# Nanobody mutations against a phosphatidylethanolamine-binding protein

The target is a phosphatidylethanolamine-binding protein from Pseudomonadota.

Target sequence: MVHRDGEPTMTFRPALMAALLLAASPAEAFELHSPDFTEKSPIPTRNVFSGFGCTGGNQSPALSWSAPPAGTRSFAITIYDPDAPTGSGWWHWVVFNLPADTRGLPAGAGDGAKPKLPAGAVQSRTDYGTPGYGGPCPPQGDEPHRYVVTVHALKVDSLSLPPEPSAAMVGFNLNAASLGKASLTARYGR

Starting nanobody, numbered sequentially along the chain: QVQLVESGGGLVQPGGSLRLSCVDSRSDLIYNLMNWYRQAPGKERELVAALLGSFYARYADSVKGRFTISRDNAKNTVYLQMRDLKPEDTAVYYCNLQRPGSREPDPWGQGTQVTVSS

All structures and outcomes here are computed predictions, and none has been measured in a laboratory.

## Proline in place of Gly101

Q: How does the starting nanobody, the first template, respond to proline in place of Gly101 in CDR3?

A: The candidate ranks worse. Gly101 forms a backbone hydrogen bond with the backbone of target Gly112, whereas the mutant cannot be placed reliably on the target. Proline restricts backbone shape and lacks an amide hydrogen, either of which could disturb this loop.

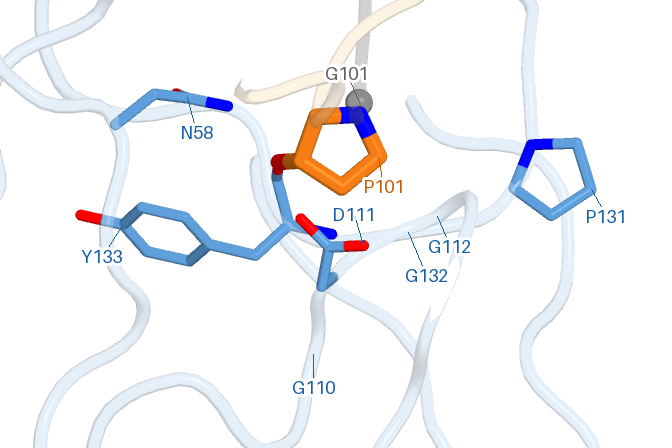
Proline in place of Gly101 near target Asn58, Asp111 and Gly112, with the old side chain gray, the new one orange and target residues blue. Throughout, dashed lines are the polar contacts of just the one model drawn; the text follows the consensus of the predictions, so the two can differ.

## Isoleucine in place of Pro100

Q: What does isoleucine in place of Pro100, also in CDR3, do?

A: Predicted binding is weaker. Pro100 rests against target Phe49 and Tyr128, but with isoleucine the binding arrangement becomes uncertain. Both residues are nonpolar, so proline's rigid ring may be what counts.

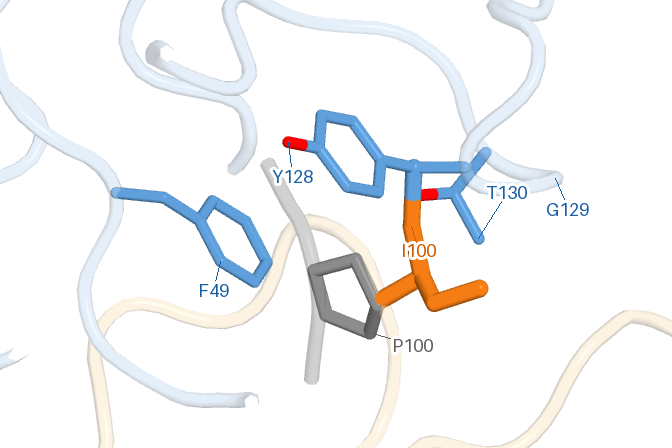
Isoleucine in place of Pro100, with target Phe49, Tyr128 and Thr130.

## Glycine in place of Leu51

Q: How does glycine in place of CDR2's Leu51 fare?

A: It comes out behind in the prediction. Leu51 only grazes target Phe52, which hardly explains why the mutant lacks a dependable docking. Leucine may support the shape of CDR2.

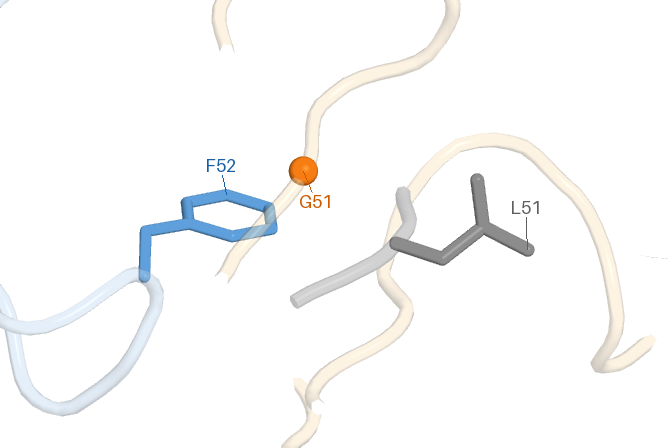
Glycine in place of Leu51, with target Phe52.

## Tryptophan in place of Tyr31, isoleucine in place of Leu33

Q: What follows from tryptophan in place of Tyr31 together with isoleucine in place of Leu33, both in CDR1?

A: This candidate ranks better and becomes the template. Tyr31 brushes target Thr130, and tryptophan extends that light contact to Arg125, Tyr128 and Gly129. Ile33, like leucine, lies against target Phe49, Gly51 and Phe52. The binder's Gly101 also gains a backbone hydrogen bond to target Asn58. Neither mutation can be credited alone.

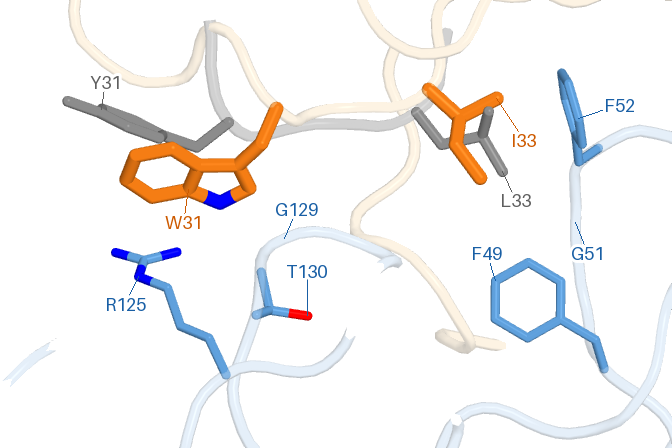
Tryptophan in place of Tyr31 and isoleucine in place of Leu33, with target Phe49, Gly51, Phe52 and Thr130.

## Proline in place of Gly101

Q: On this template, what is the effect of proline in place of Gly101?

A: Predicted binding is much weaker. The glycine backbone now hydrogen-bonds to target Asn58 and to the backbone of Ser50. Proline leaves no trustworthy complex, probably because it cannot reproduce that close backbone fit.

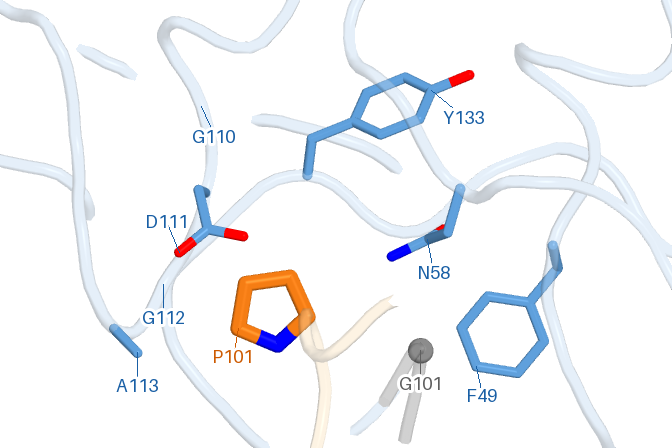
Proline in place of Gly101, with target Phe49, Asn58 and Gly112.

## Asparagine in place of Trp31

Q: Where does asparagine in place of Trp31 in CDR1 rank?

A: It comes out ahead in the prediction and is carried forward. Tryptophan skims target Arg125, Tyr128, Gly129 and Thr130, while asparagine keeps only a faint contact with Thr130. The contacts do not explain the gain, though a small polar residue may suit a spot that buries little of a large ring.

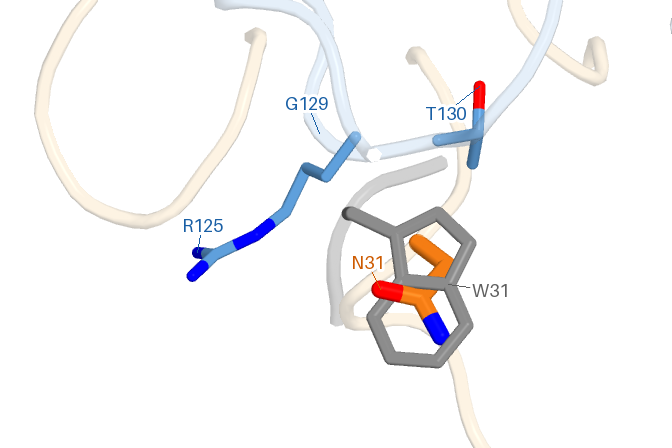
Asparagine in place of Trp31, with target Arg125, Gly129 and Thr130.

## Threonine in place of Tyr56, tyrosine in place of Arg103

Q: What happens with threonine in place of Tyr56 in CDR2 and tyrosine in place of Arg103 in CDR3?

A: The pair ranks far worse. In the template, Tyr56 lies against target Phe52 and Trp90, and Arg103 against Ser50 and Gly57. The mutant's position on the target is unresolved. Lost aromatic packing is a plausible cause, but the mutations are not separated.

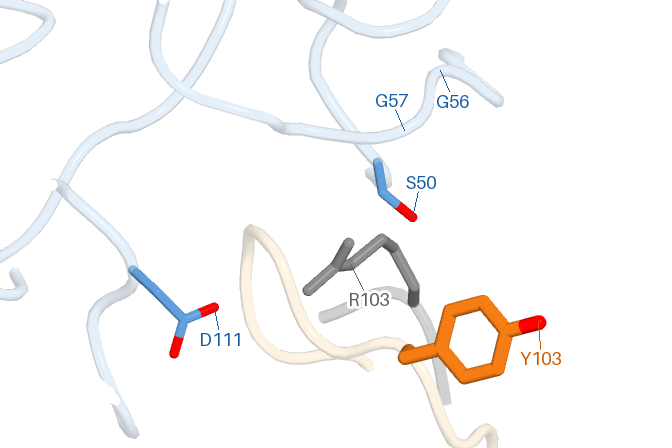
Tyrosine in place of Arg103, overlaid on the template's pose, with target Ser50, Gly57 and Asp111.

## Threonine in place of Pro100

Q: How does threonine in place of Pro100 in CDR3 compare?

A: It falls far behind in the prediction. Pro100 sits against target Phe49, and threonine yields no convincing placement. As with isoleucine, losing the ring may loosen the loop.

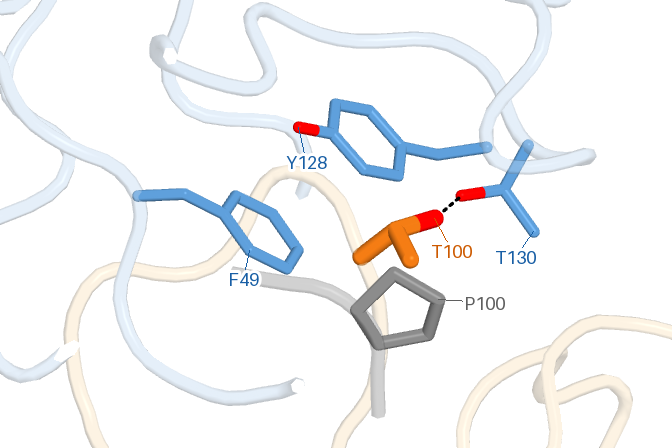
Threonine in place of Pro100, with target Phe49, Tyr128 and Thr130.

## Leucine in place of Arg103

Q: What comes of leucine in place of CDR3's Arg103?

A: Predicted binding is stronger, making this the new template. Arginine leans on target Ser50 and Gly57, and leucine keeps only the Gly57 contact. No added contact accounts for the gain. Arginine has no salt bridge here, so a neutral side chain may simply cost less to shield from water.

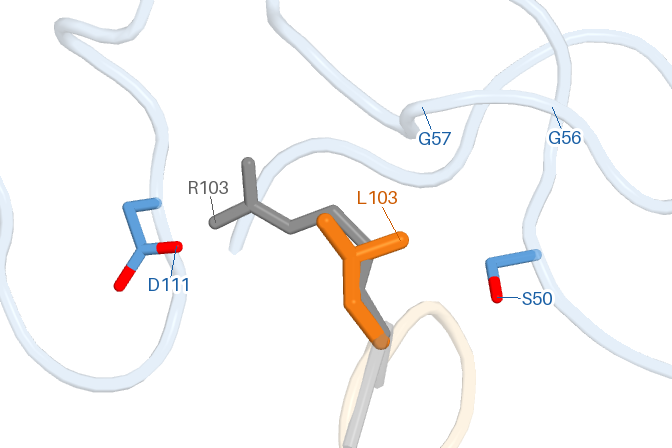
Leucine in place of Arg103, with target Ser50, Gly57 and Asp111.

## Asparagine in place of Gln98, leucine in place of Ser102

Q: How does CDR3 take asparagine in place of Gln98 along with leucine in place of Ser102?

A: The candidate ranks much worse. Gln98 hydrogen-bonds to the backbone of target Ser50, and Ser102 bonds to that same residue through its own backbone. The mutant has no reliable docking. Asparagine may be too short or leucine too bulky, and either could be responsible.

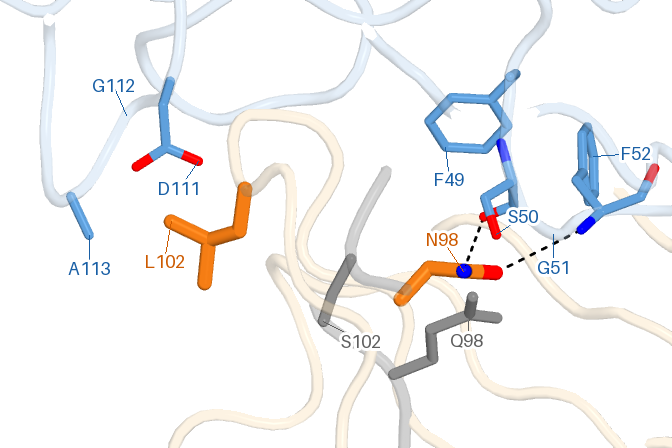
Asparagine in place of Gln98 and leucine in place of Ser102, with target Phe49, Ser50 and Gly51.

## Proline in place of Gly101

Q: With Asn31 and Leu103 in the template, what does proline in place of Gly101 do?

A: Predicted binding is far weaker. Glycine still bonds through its backbone to target Ser50 and Asn58, and proline again leaves the complex in doubt. The repeated result suggests that the problem is local to this CDR3 backbone.

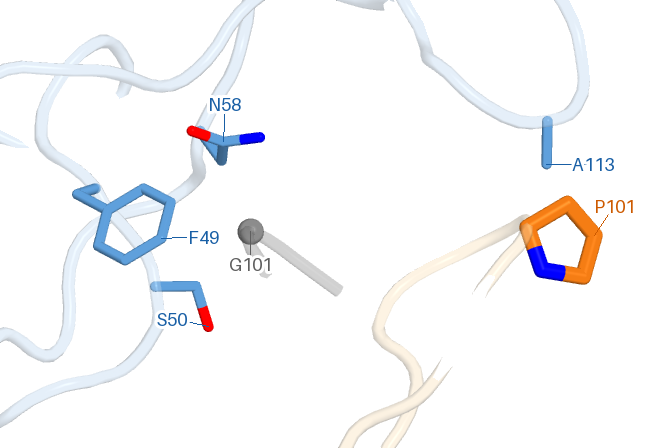
Proline in place of Gly101, overlaid on the template's pose, with target Phe49, Ser50 and Asn58.

## Arginine in place of Asn31, valine in place of Pro100

Q: What results from arginine in place of Asn31 in CDR1 plus valine in place of Pro100 in CDR3?

A: The pair comes out far behind in the prediction. Asn31 brushes target Thr130, whereas arginine finds no lasting partner. Valine retains proline's contacts with target Phe49 and Tyr128 and adds a backbone hydrogen bond to Thr130.

However, the nanobody shifts. Its Ile33 loses target Gly51, and its Gly101 trades bonds with target Ser50 and Asn58 for one with Gly112. These losses may outweigh the gains, though neither mutation can be blamed alone.

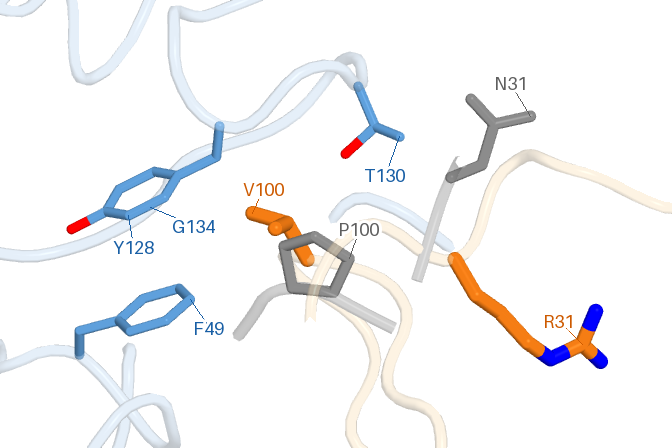
Arginine in place of Asn31 and valine in place of Pro100, with target Phe49, Tyr128 and Thr130.

## Arginine in place of Gly53

Q: How does arginine in place of the binder's Gly53, in CDR2, fare?

A: It ranks better and takes over as the template. Glycine makes no consistent contact, but arginine hydrogen-bonds to the backbone of target Asp127 and lies along Tyr128 and Gly129. The binder's Gln98 also gains a hydrogen bond to target Ser50. These additions apparently outweigh any repulsion from nearby target Arg125.

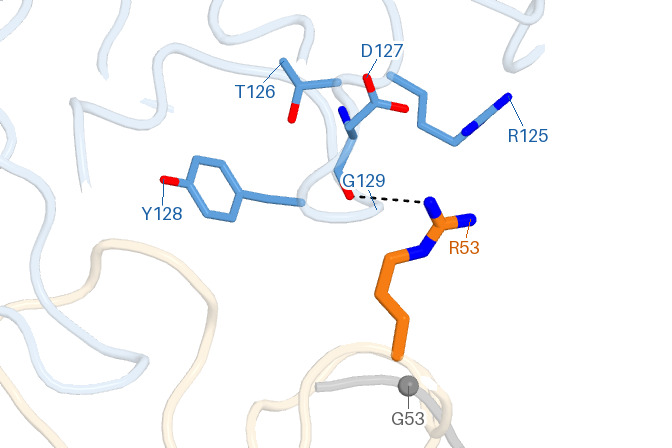
Arginine in place of Gly53, with target Arg125, Asp127, Tyr128 and Gly129.

## Lysine in place of Arg53, leucine in place of Gly101

Q: What about lysine in place of Arg53 in CDR2 combined with leucine in place of Gly101 in CDR3?

A: Predicted binding is much weaker. With no credible placement, neither Arg53's contacts with target Asp127, Tyr128 and Gly129 nor Gly101's bonds to Ser50 and Asn58 can be confirmed. Lysine keeps the charge but lacks arginine's flat hydrogen-bonding group, while leucine may crowd the loop. Their separate effects are unknown.

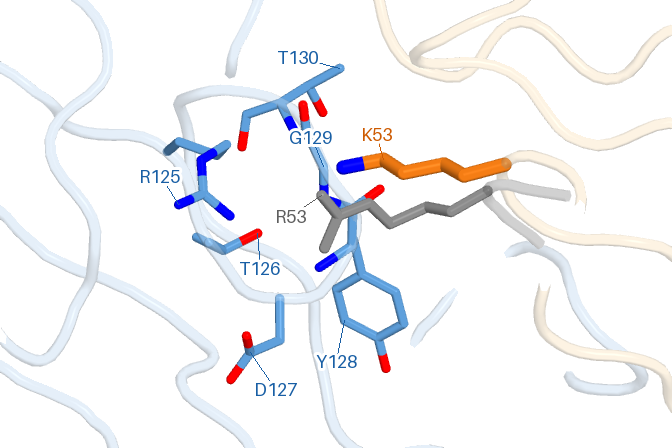
Lysine in place of Arg53, overlaid on the template's pose, with target Arg125, Asp127 and Tyr128.

## Tyrosine in place of Ile33

Q: Where does tyrosine in place of CDR1's Ile33 rank?

A: It ranks far worse. Isoleucine nestles against target Phe49 and Gly51, while tyrosine gives no dependable complex. Leucine also fits here, so the larger ring probably lacks room.

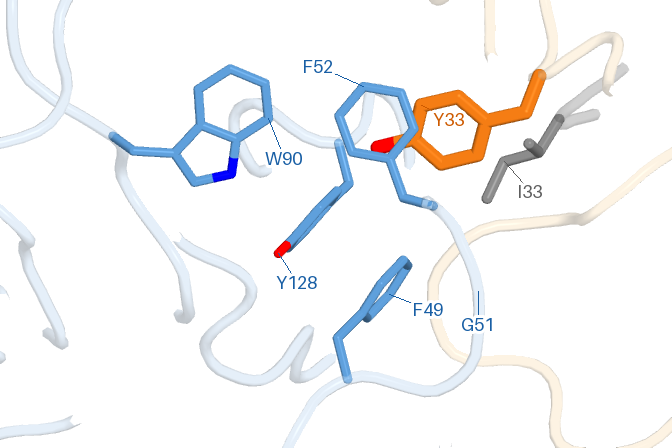
Tyrosine in place of Ile33, with target Phe49, Gly51 and Phe52.

## What the target wants from a binder

The best design carries Asn31, Ile33, Arg53 and Leu103. It ranks far better than the start, and its interface is predicted with confidence.

Final sequence: QVQLVESGGGLVQPGGSLRLSCVDSRSDLINNIMNWYRQAPGKERELVAALLRSFYARYADSVKGRFTISRDNAKNTVYLQMRDLKPEDTAVYYCNLQRPGSLEPDPWGQGTQVTVSS

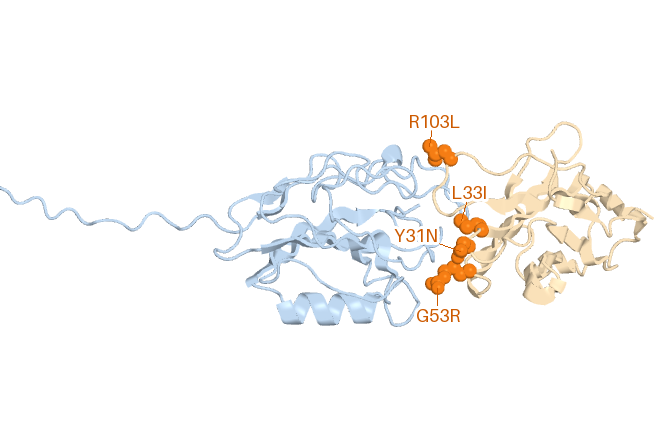
The whole final complex, with the target pale blue, the binder pale orange and side chains that differ from the start as orange spheres.

The predictions favor nonpolar and aromatic cover for a site made mostly of target loops. Binder Ile33 and Pro100 meet target Phe49, while Ala50, Leu52 and Tyr56 surround Phe52, with Leu52 and Tyr56 also reaching Trp90 on a strand.

Hydrogen bonds complete the modelled interface. Binder Gln98, Gly101 and Ser102 converge on target Ser50, and Gly101 also bonds to Asn58. Binder Arg53 reaches the backbone of target Asp127, and Arg58 those of Phe52 and Cys137, despite nearby positive charges. Of these, only Arg58 goes unmutated throughout.

The favored choices are a compact aliphatic residue at binder position 33, small polar asparagine at 31, arginine at 53 and neutral leucine at 103. The predictions argue against an aromatic ring at 33, glycine at 51, and replacing Pro100 or Gly101. Evidence for keeping Tyr56, Gln98 and Ser102 is less direct, since each changes only alongside another mutation.